The surface that the binder covered on UPF0235 protein A3K68_02990, from Euryarchaeota, took in the start of the target's chain, a tryptophan-bearing turn, and a helix and loop near the chain's end. The binder was a 124-residue nanobody, numbered here sequentially rather than by an antibody scheme. All structures and binding outcomes below were computed, not measured.

Target sequence: MAGPIVREVEGHLVLEVVVAPGAARTEVRGEDPWRRALRIRVAAPARAGEANAELVRFLAERLRVPPSSVRIVSGARSNRKRVVLLDVPRDAVERALGTWRT

Starting nanobody: QVKLEESGGGSVQTGGSLRLTCAASGRSFSTYLMGWFRQAPGKEREFVSGISPSGGSTGYADSVKGRFTISRDNAKNTVDLQMNSLKPEDTAIYYCAALLITRRGGFSLFTFYWGQGTQVTVSS

Predicted starting complex, target first:
């Protein structure tokens, strides 16, 4: 069945992400079709706490929300992560993180 | 909607080879990304290999790189997985997958269609 990268669950958005650590800068690098996820490189070493902190910082900055609105709820020790976005409208996510608009 | 049927599974000794074939029925085979996944007992289904609609781009899981080759024939509506240098850890049910990508808003929508799977058993 269909599987979106961003879906609504109980009034908030959930974003699927595959993270590659050790990059020179943090950036969205397109989509991973097989994992149905957004590819993000992070400018942090391959330590889960550091990569997670950089991912949260990057998403909060791009979405113009406080870091407390961005929560990794699955995959804290994995490159495949599920991220809850609290009080963020879908169109803001699409403008900031969409892969085929910018 | 595409329907998928796998064949070519079986038992082989370590170091052996098998060729899996997935036959697709339905229109628009050439619009799908095609791939193979596998699931060992007690483990989650994992990506093995994928191939673009044209056949021009392929991808492999690290554990199978250099040993497995994916190919497709859009005239016959088939995708194959040639598996060489098989190891006991390759033992699994192998599933053919078709992936349709549609674009809505700023992100893609991914629709997966699955075959019923074929067993591959590699004995030591």
């Amino acid at each position: 069945m269909a599987g979106p990268i961003v879906r609504e669950v109980e009034g908030h958005l959930v974003l699927e992400v595959v993270v590659a650590p050790g990059a020179a800068r943090t950036e969205v690098r397109g989509e991973d079709p097989w994992r149905r996820a957004l590819r993000i490189r992070v400018a942090a070493p391959a330590r889960a706490g550091e990569a997670n902190a950089e991912l949260v910082r990057f998403l909060a900055e791009r979405l113009r929300v406080p870091p407390s609105s961005v929560r990794i709820v699955s995959g804290a020790r994995s490159n495949r992560k599920r991220v809850v976005l609290l009080d963020v409208p879908r169109d803001a996510v699409e403008r900031a993180l969409g892969t085929w608009r910018t | 909607q595409v329907k998928l049927e796998e064949s070519g599974g079986g038992s082989v000794q370590t170091g052996g080879s098998l060729r899996l074939t997935c036959a697709a029925s339905g229109r628009s085979f050439s619009t799908y990304l095609m791939g193979w996944f596998r699931q060992a007992p007690g483990k989650e289904r994992e990506f093995v290999s994928g191939i673009s609609p044209s056949g021009g781009s392929t991808g492999y899981a690290d554990s199978v790189k250099g040993r497995f080759t994916i190919s497709r024939d859009n005239a016959k509506n088939t995708v194959d997985l040639q598996m060489n240098s098989l190891k006991p850890e390759d033992t699994a049910i192998y599933y053919c997958a078709a992936l349709l990508i549609t674009r809505r808003g700023g992100f893609s929508l991914f629709t997966f269609y699955w075959g019923q799977g074929t067993q591959v058993t590699v004995s030591s």

The nanobody's CDR3 loop supplied most of the initial contacts, while its L33, F37, F47 and L99 gathered around target W34. Each mutant was made from, and compared with, the best design so far, called the parent.

## Mutant 1: G106->L

The edit modeled was G106->L, and it appeared to impair binding severely. In CDR3, G106 had formed a backbone hydrogen bond with target T99. The mutant had no reliable pose, but leucine may have been too bulky so near the target's backbone.

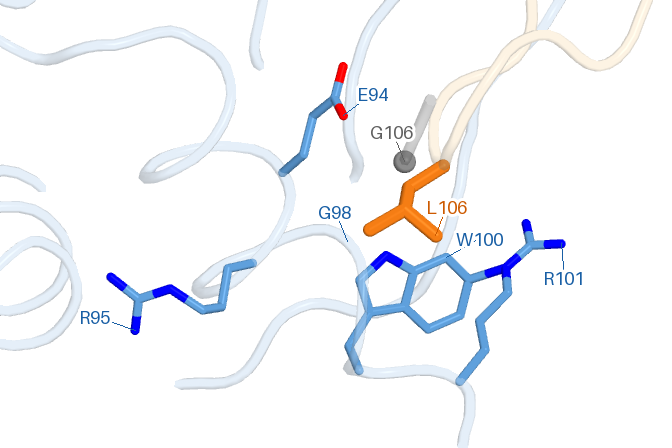
G106->L near target E94, G98 and W100, with the old side chain gray, the new one orange and target residues blue. Here and below, any dashes link polar atoms that lie close in one sampled model; some don't hold up in repeat predictions, and the text doesn't count them.

## Mutant 2: F107->L and L109->S

Our model estimated that F107->L with L109->S diminished binding. Binder F107 had filled a largely hydrophobic pocket of target I5, V6, L38, V93, E94, L97 and G98; leucine reached only the last three. Serine merely grazed target G3 and P4, where L109 had rested against A2 and P4. Backbone bonds to target T99 and M1 also disappeared. Either smaller side chain could have been responsible.

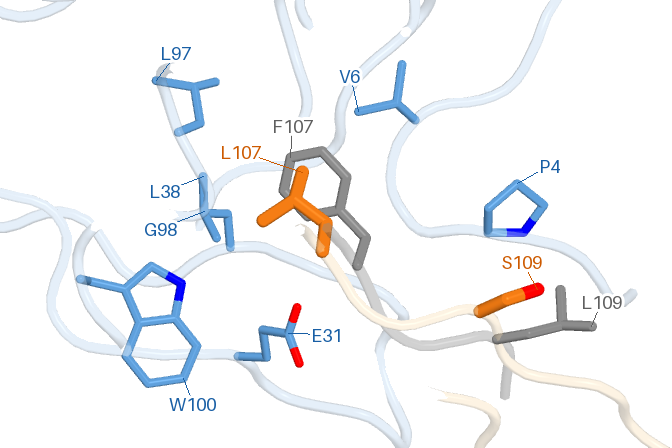
F107->L and L109->S near target P4, V6, L38 and L97.

## Mutant 3: F112->L

All told, the F112->L mutant was predicted to bind far more strongly, and it became the parent. This CDR3 leucine kept the backbone bond to target M1 and the contact with W34, but lost that with R36. It may have fitted more easily than a rigid ring, although the contacts did not explain the gain.

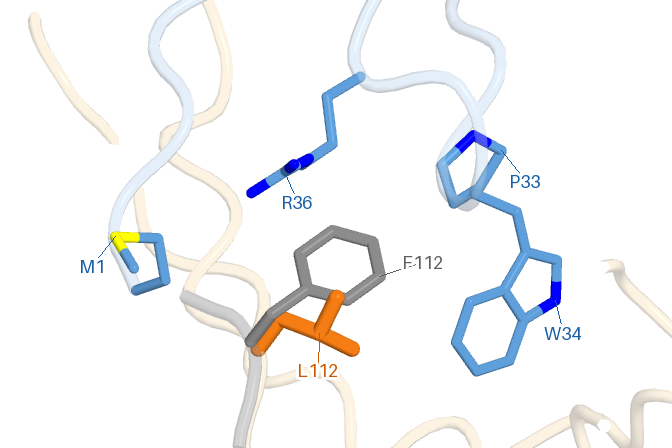
F112->L beside target M1, W34 and R36.

## Mutant 4: L99->Y and F107->I

Computed for L99->Y with F107->I: much weaker binding. No dependable pose emerged. Binder L99, in CDR3, had lain against target P33 and W34, where tyrosine might have been crowded, while isoleucine might have underfilled the F107 pocket.

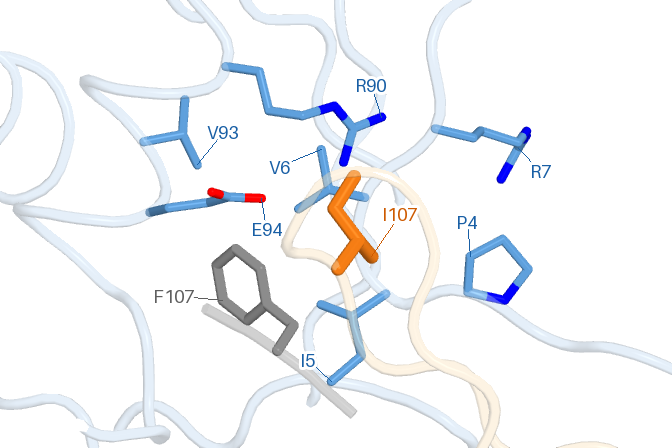
F107->I laid onto the parent's pose, near target I5, V6 and V93.

## Mutant 5: G35->L and S108->Y

G35->L with S108->Y was expected to weaken the complex greatly. Binder G35, in CDR1, had brushed target W34, and S108 had hydrogen-bonded to target E31 and W100. The mutant could not be placed with confidence, perhaps because one or both sites lacked room.

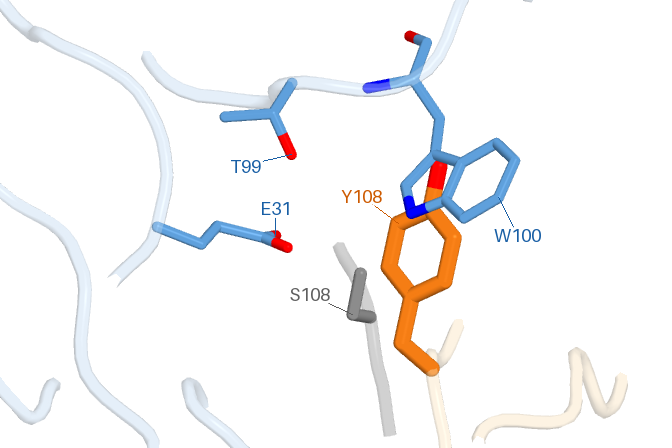
S108->Y laid onto the parent's pose, near target E31 and W100.

## Mutant 6: R104->E and G106->S

Modeled together, R104->E and G106->S appeared to enhance binding, and this mutant became the parent. Binder R104 had only skimmed the like-sized, acidic target E94, whereas glutamate formed a salt bridge with target R90. Serine retained the glycine's backbone bonds to target T99 and W100 and added contact with E94. Binder T111 also gained contact with target A2. Charge pairing plausibly helped, but neither edit was tested alone.

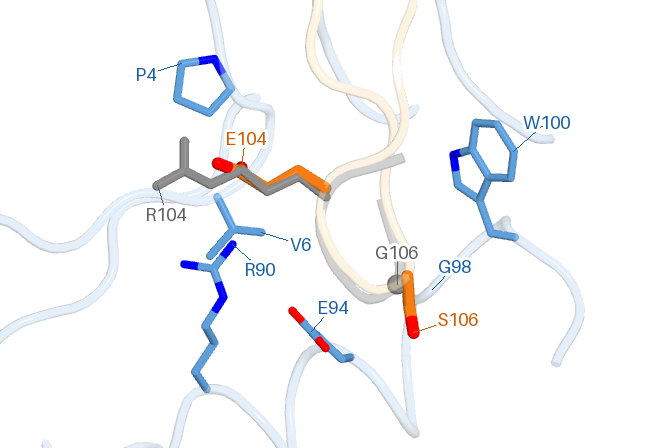
R104->E and G106->S near target R90, E94 and W100.

## Mutant 7: L109->I

Our model estimated that L109->I reduced binding. Both side chains lay against target P4, so the contacts offered no explanation. Isoleucine branches closer to the backbone and may have suited the loop less well.

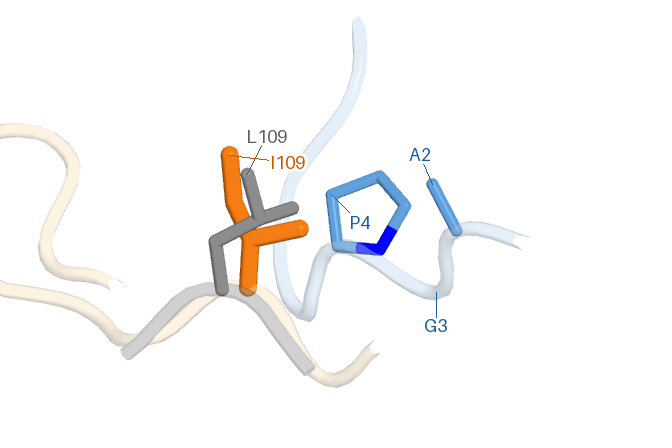
L109->I beside target A2, G3 and P4.

## Mutant 8: S106->P and L109->D

Overall, the mutant carrying S106->P and L109->D was predicted to bind far more weakly. Proline touched target E94, G98 and W100 but, having no amide hydrogen, lost the backbone bond to W100. Aspartate gave up the nonpolar contact with target P4. Binder R103 gained a hydrogen bond to target T99, yet the links to target R90, A2 and M1 vanished, suggesting a wider disturbance of the loop.

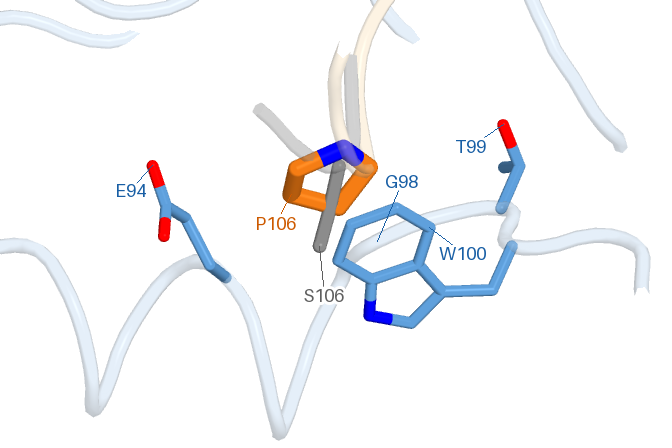
S106->P near target E94, G98, T99 and W100.

## Mutant 9: G50->Y and F107->T

Computed for G50->Y with F107->T: a steep loss of binding. No trustworthy pose was found. Binder G50, in CDR2, had lightly touched target W34. Tyrosine may have obstructed that residue, and the small, polar threonine seemed a poor filler for the F107 pocket.

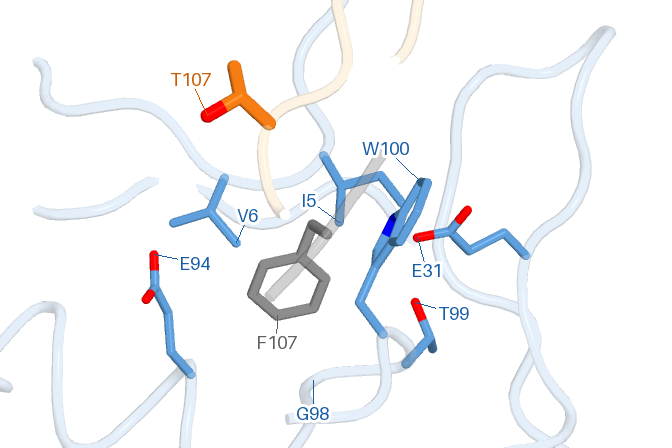
F107->T laid onto the parent's pose, near target I5, V6 and E94.

## Mutant 10: R103->T and L112->V

R103->T with L112->V was expected to weaken the complex substantially. Binder R103 had leaned against target W100, whereas threonine made no lasting contact. In this parent L112 touched both target W34 and R36; valine kept R36 and the M1 backbone bond but missed W34. The salt bridge to target R90 was lost too. Shorter side chains apparently could not reach the two tryptophans.

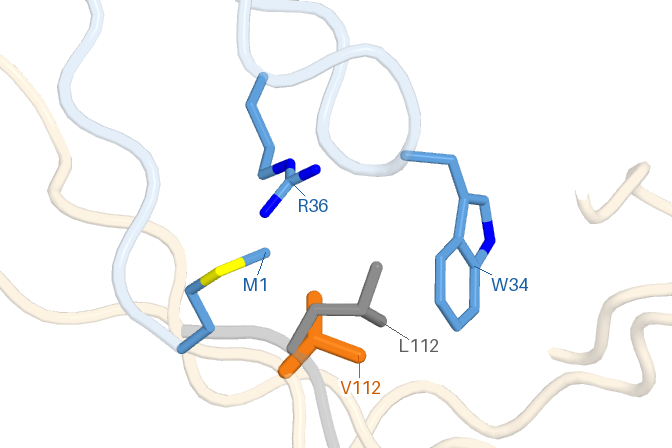
L112->V beside target M1, W34 and R36.

## Mutant 11: L33->F and L112->P

The modeled pair L33->F and L112->P appeared to impair binding heavily. Its pose was uncertain. Binder L33, in CDR1, had fitted against target P33 and W34, where a ring might have been too large. Proline might have disrupted the backbone pairing with target M1.

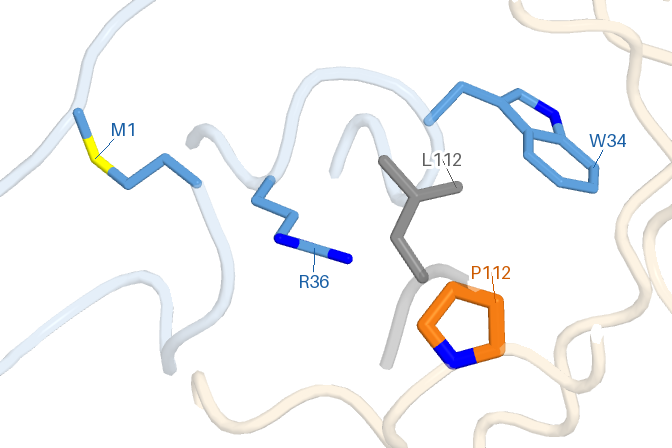
L112->P beside target M1, W34 and R36.

## Mutant 12: S108->P

Our model estimated that S108->P sharply diminished binding. It gave no reliable pose. Serine had bonded to target E31 through backbone and side chain, and also to W100. Proline lacks both the hydroxyl and the amide hydrogen, so it probably could not sustain this network.

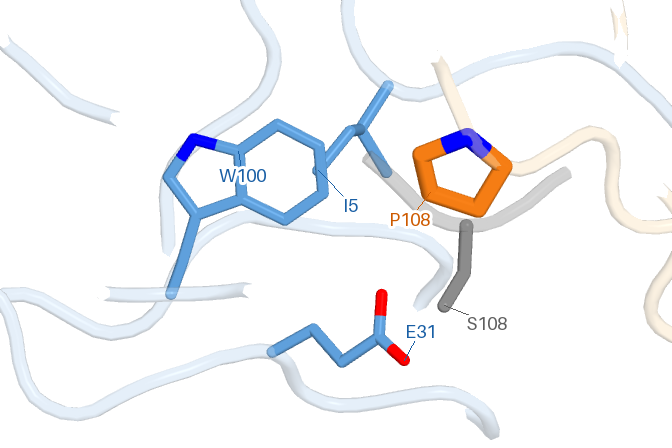
S108->P near target I5, E31 and W100.

## Mutant 13: R103->I and F110->R

Taken together, R103->I and F110->R gave a mutant predicted to bind much more weakly. It found no convincing placement. Binder F110 had contacted target I5, E31, P33 and R36 while its backbone bonded to G3. Arginine there may have been repelled by R36, and isoleucine at 103 may have fallen short of target W100.

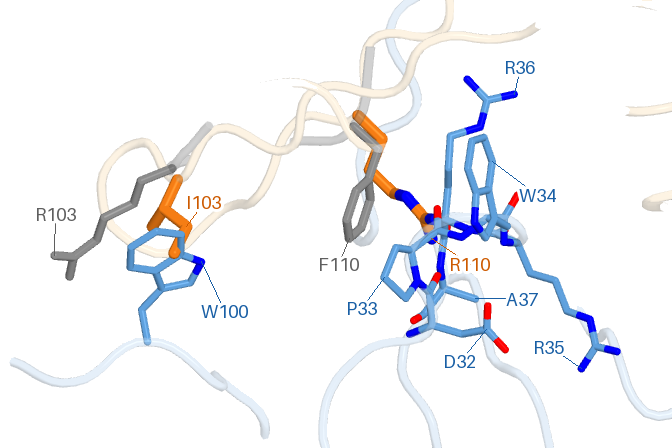
F110->R and R103->I laid onto the parent's pose, near target P33, R36 and W100.

## Mutant 14: A97->P and L112->R

Computed for A97->P with L112->R: greatly weakened binding. The pose was unresolved. Binder A97, at the base of CDR3, and L112 had both touched target W34. Proline may have distorted the loop's base, and arginine would have brought positive charge beside target R36.

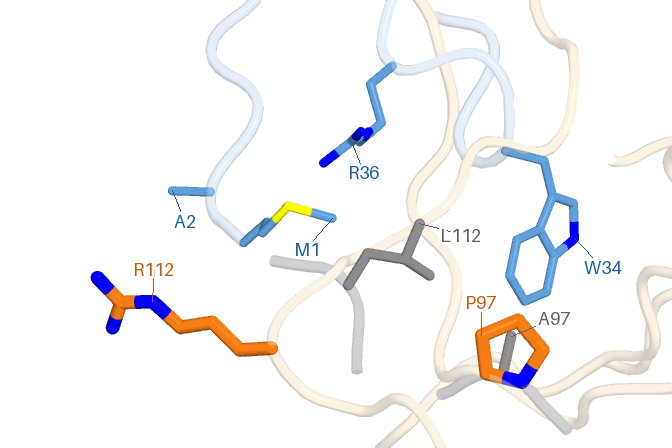
L112->R and A97->P laid onto the parent's pose, near target M1, W34 and R36.

## Mutant 15: L33->E

L33->E was expected to weaken the complex. Glutamate still touched target W34 and added a hydrogen bond to it, but lost leucine's contact with target P33. The new bond probably did not repay the cost of placing a charge in a nonpolar cluster.

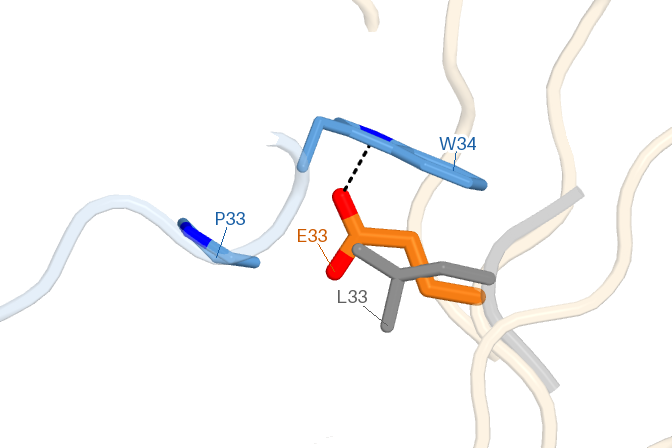
L33->E beside target P33 and W34.

## Mutant 16: L109->Y and L112->F

As modeled, L109->Y with L112->F appeared to impair binding drastically. No credible pose resulted. Rings replaced the leucines against target P4 and W34. Phenylalanine at 112 had already compared poorly with leucine in mutant 3, though tyrosine may have added to the loss.

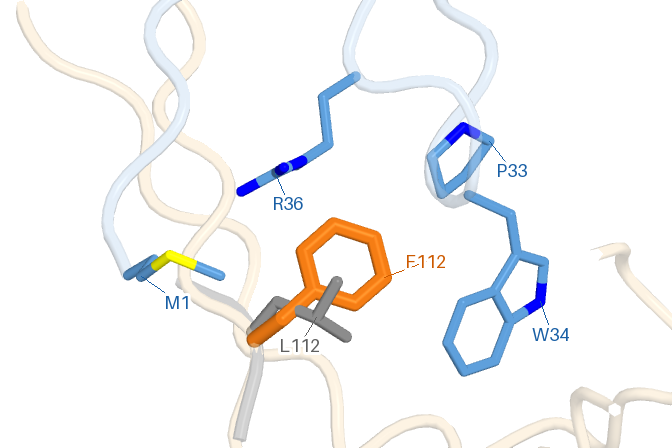
L112->F laid onto the parent's pose, near target M1, W34 and R36.

## Mutant 17: G50->I

Our model estimated that G50->I lowered binding steeply. The complex could not be positioned reliably. Glycine's faint contact with target W34 may have marked space that the tryptophan needed, which would also fit the result with tyrosine here.

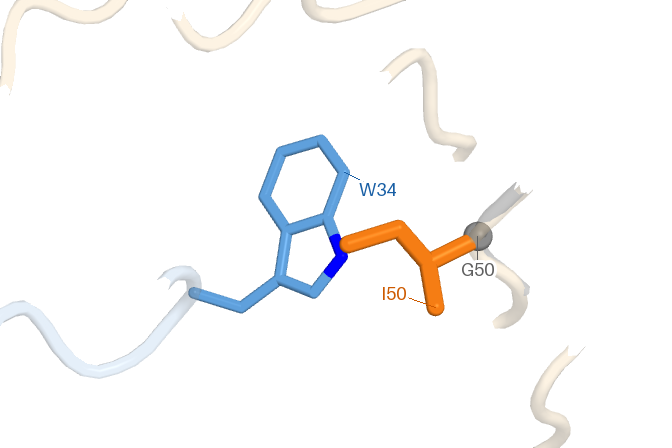
G50->I laid onto the parent's pose, beside target W34.

## Mutant 18: F107->N

All told, the F107->N mutant was predicted to bind far more weakly. It had no well-defined pose. Polar asparagine presumably could not replace the ring among target I5, V6, L38, V93 and L97, consistent with the other, smaller replacements tried here.

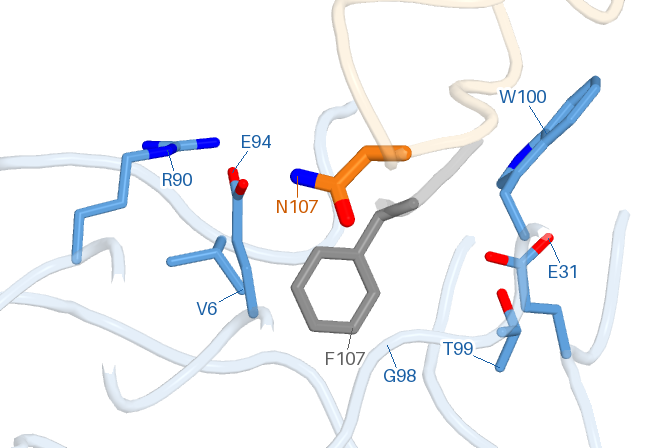
F107->N laid onto the parent's pose, near target V6, E94 and G98.

## What the target wanted

The best design was mutant 6, carrying F112->L, R104->E and G106->S. It had a confidently modeled interface and was predicted to bind far better than the starting nanobody.

Final nanobody: QVKLEESGGGSVQTGGSLRLTCAASGRSFSTYLMGWFRQAPGKEREFVSGISPSGGSTGYADSVKGRFTISRDNAKNTVDLQMNSLKPEDTAIYYCAALLITREGSFSLFTLYWGQGTQVTVSS

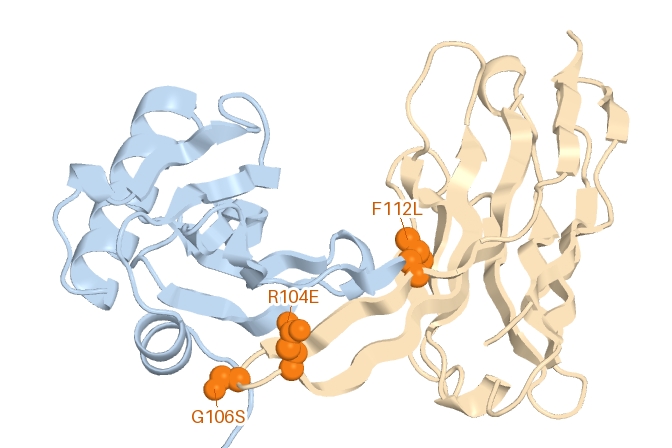
The final complex, with the target pale blue, the binder pale orange and side chains that differ from the start as orange spheres.

The predictions favored two hydrophobic anchors. Binder F107 placed an aromatic ring between the target's first strand and last helix. Target W34 in turn sat among binder L33, F37, F47, A97, L99 and L112, with glycines at 35 and 50 apparently leaving it room. Leucine was preferred to phenylalanine at 112.

Between these anchors, the favored CDR3 kept leucine at 109 against target P4, phenylalanine at 110 against I5 and P33, and a long arginine at 103 against W100. Serine at 108 bonded to target E31, while glutamate at 104, facing target R90, and a small serine at 106 were favored as a pair. The backbone of binder residues 106, 110 and 112 paired with that of the target.

The predictions argued against smaller or polar residues at 107, bulk at 50 or 106, charge at 33 and proline at 108. Less certainly, since these edits came in pairs, they also disfavored proline elsewhere in CDR3 and positive charge near target R36.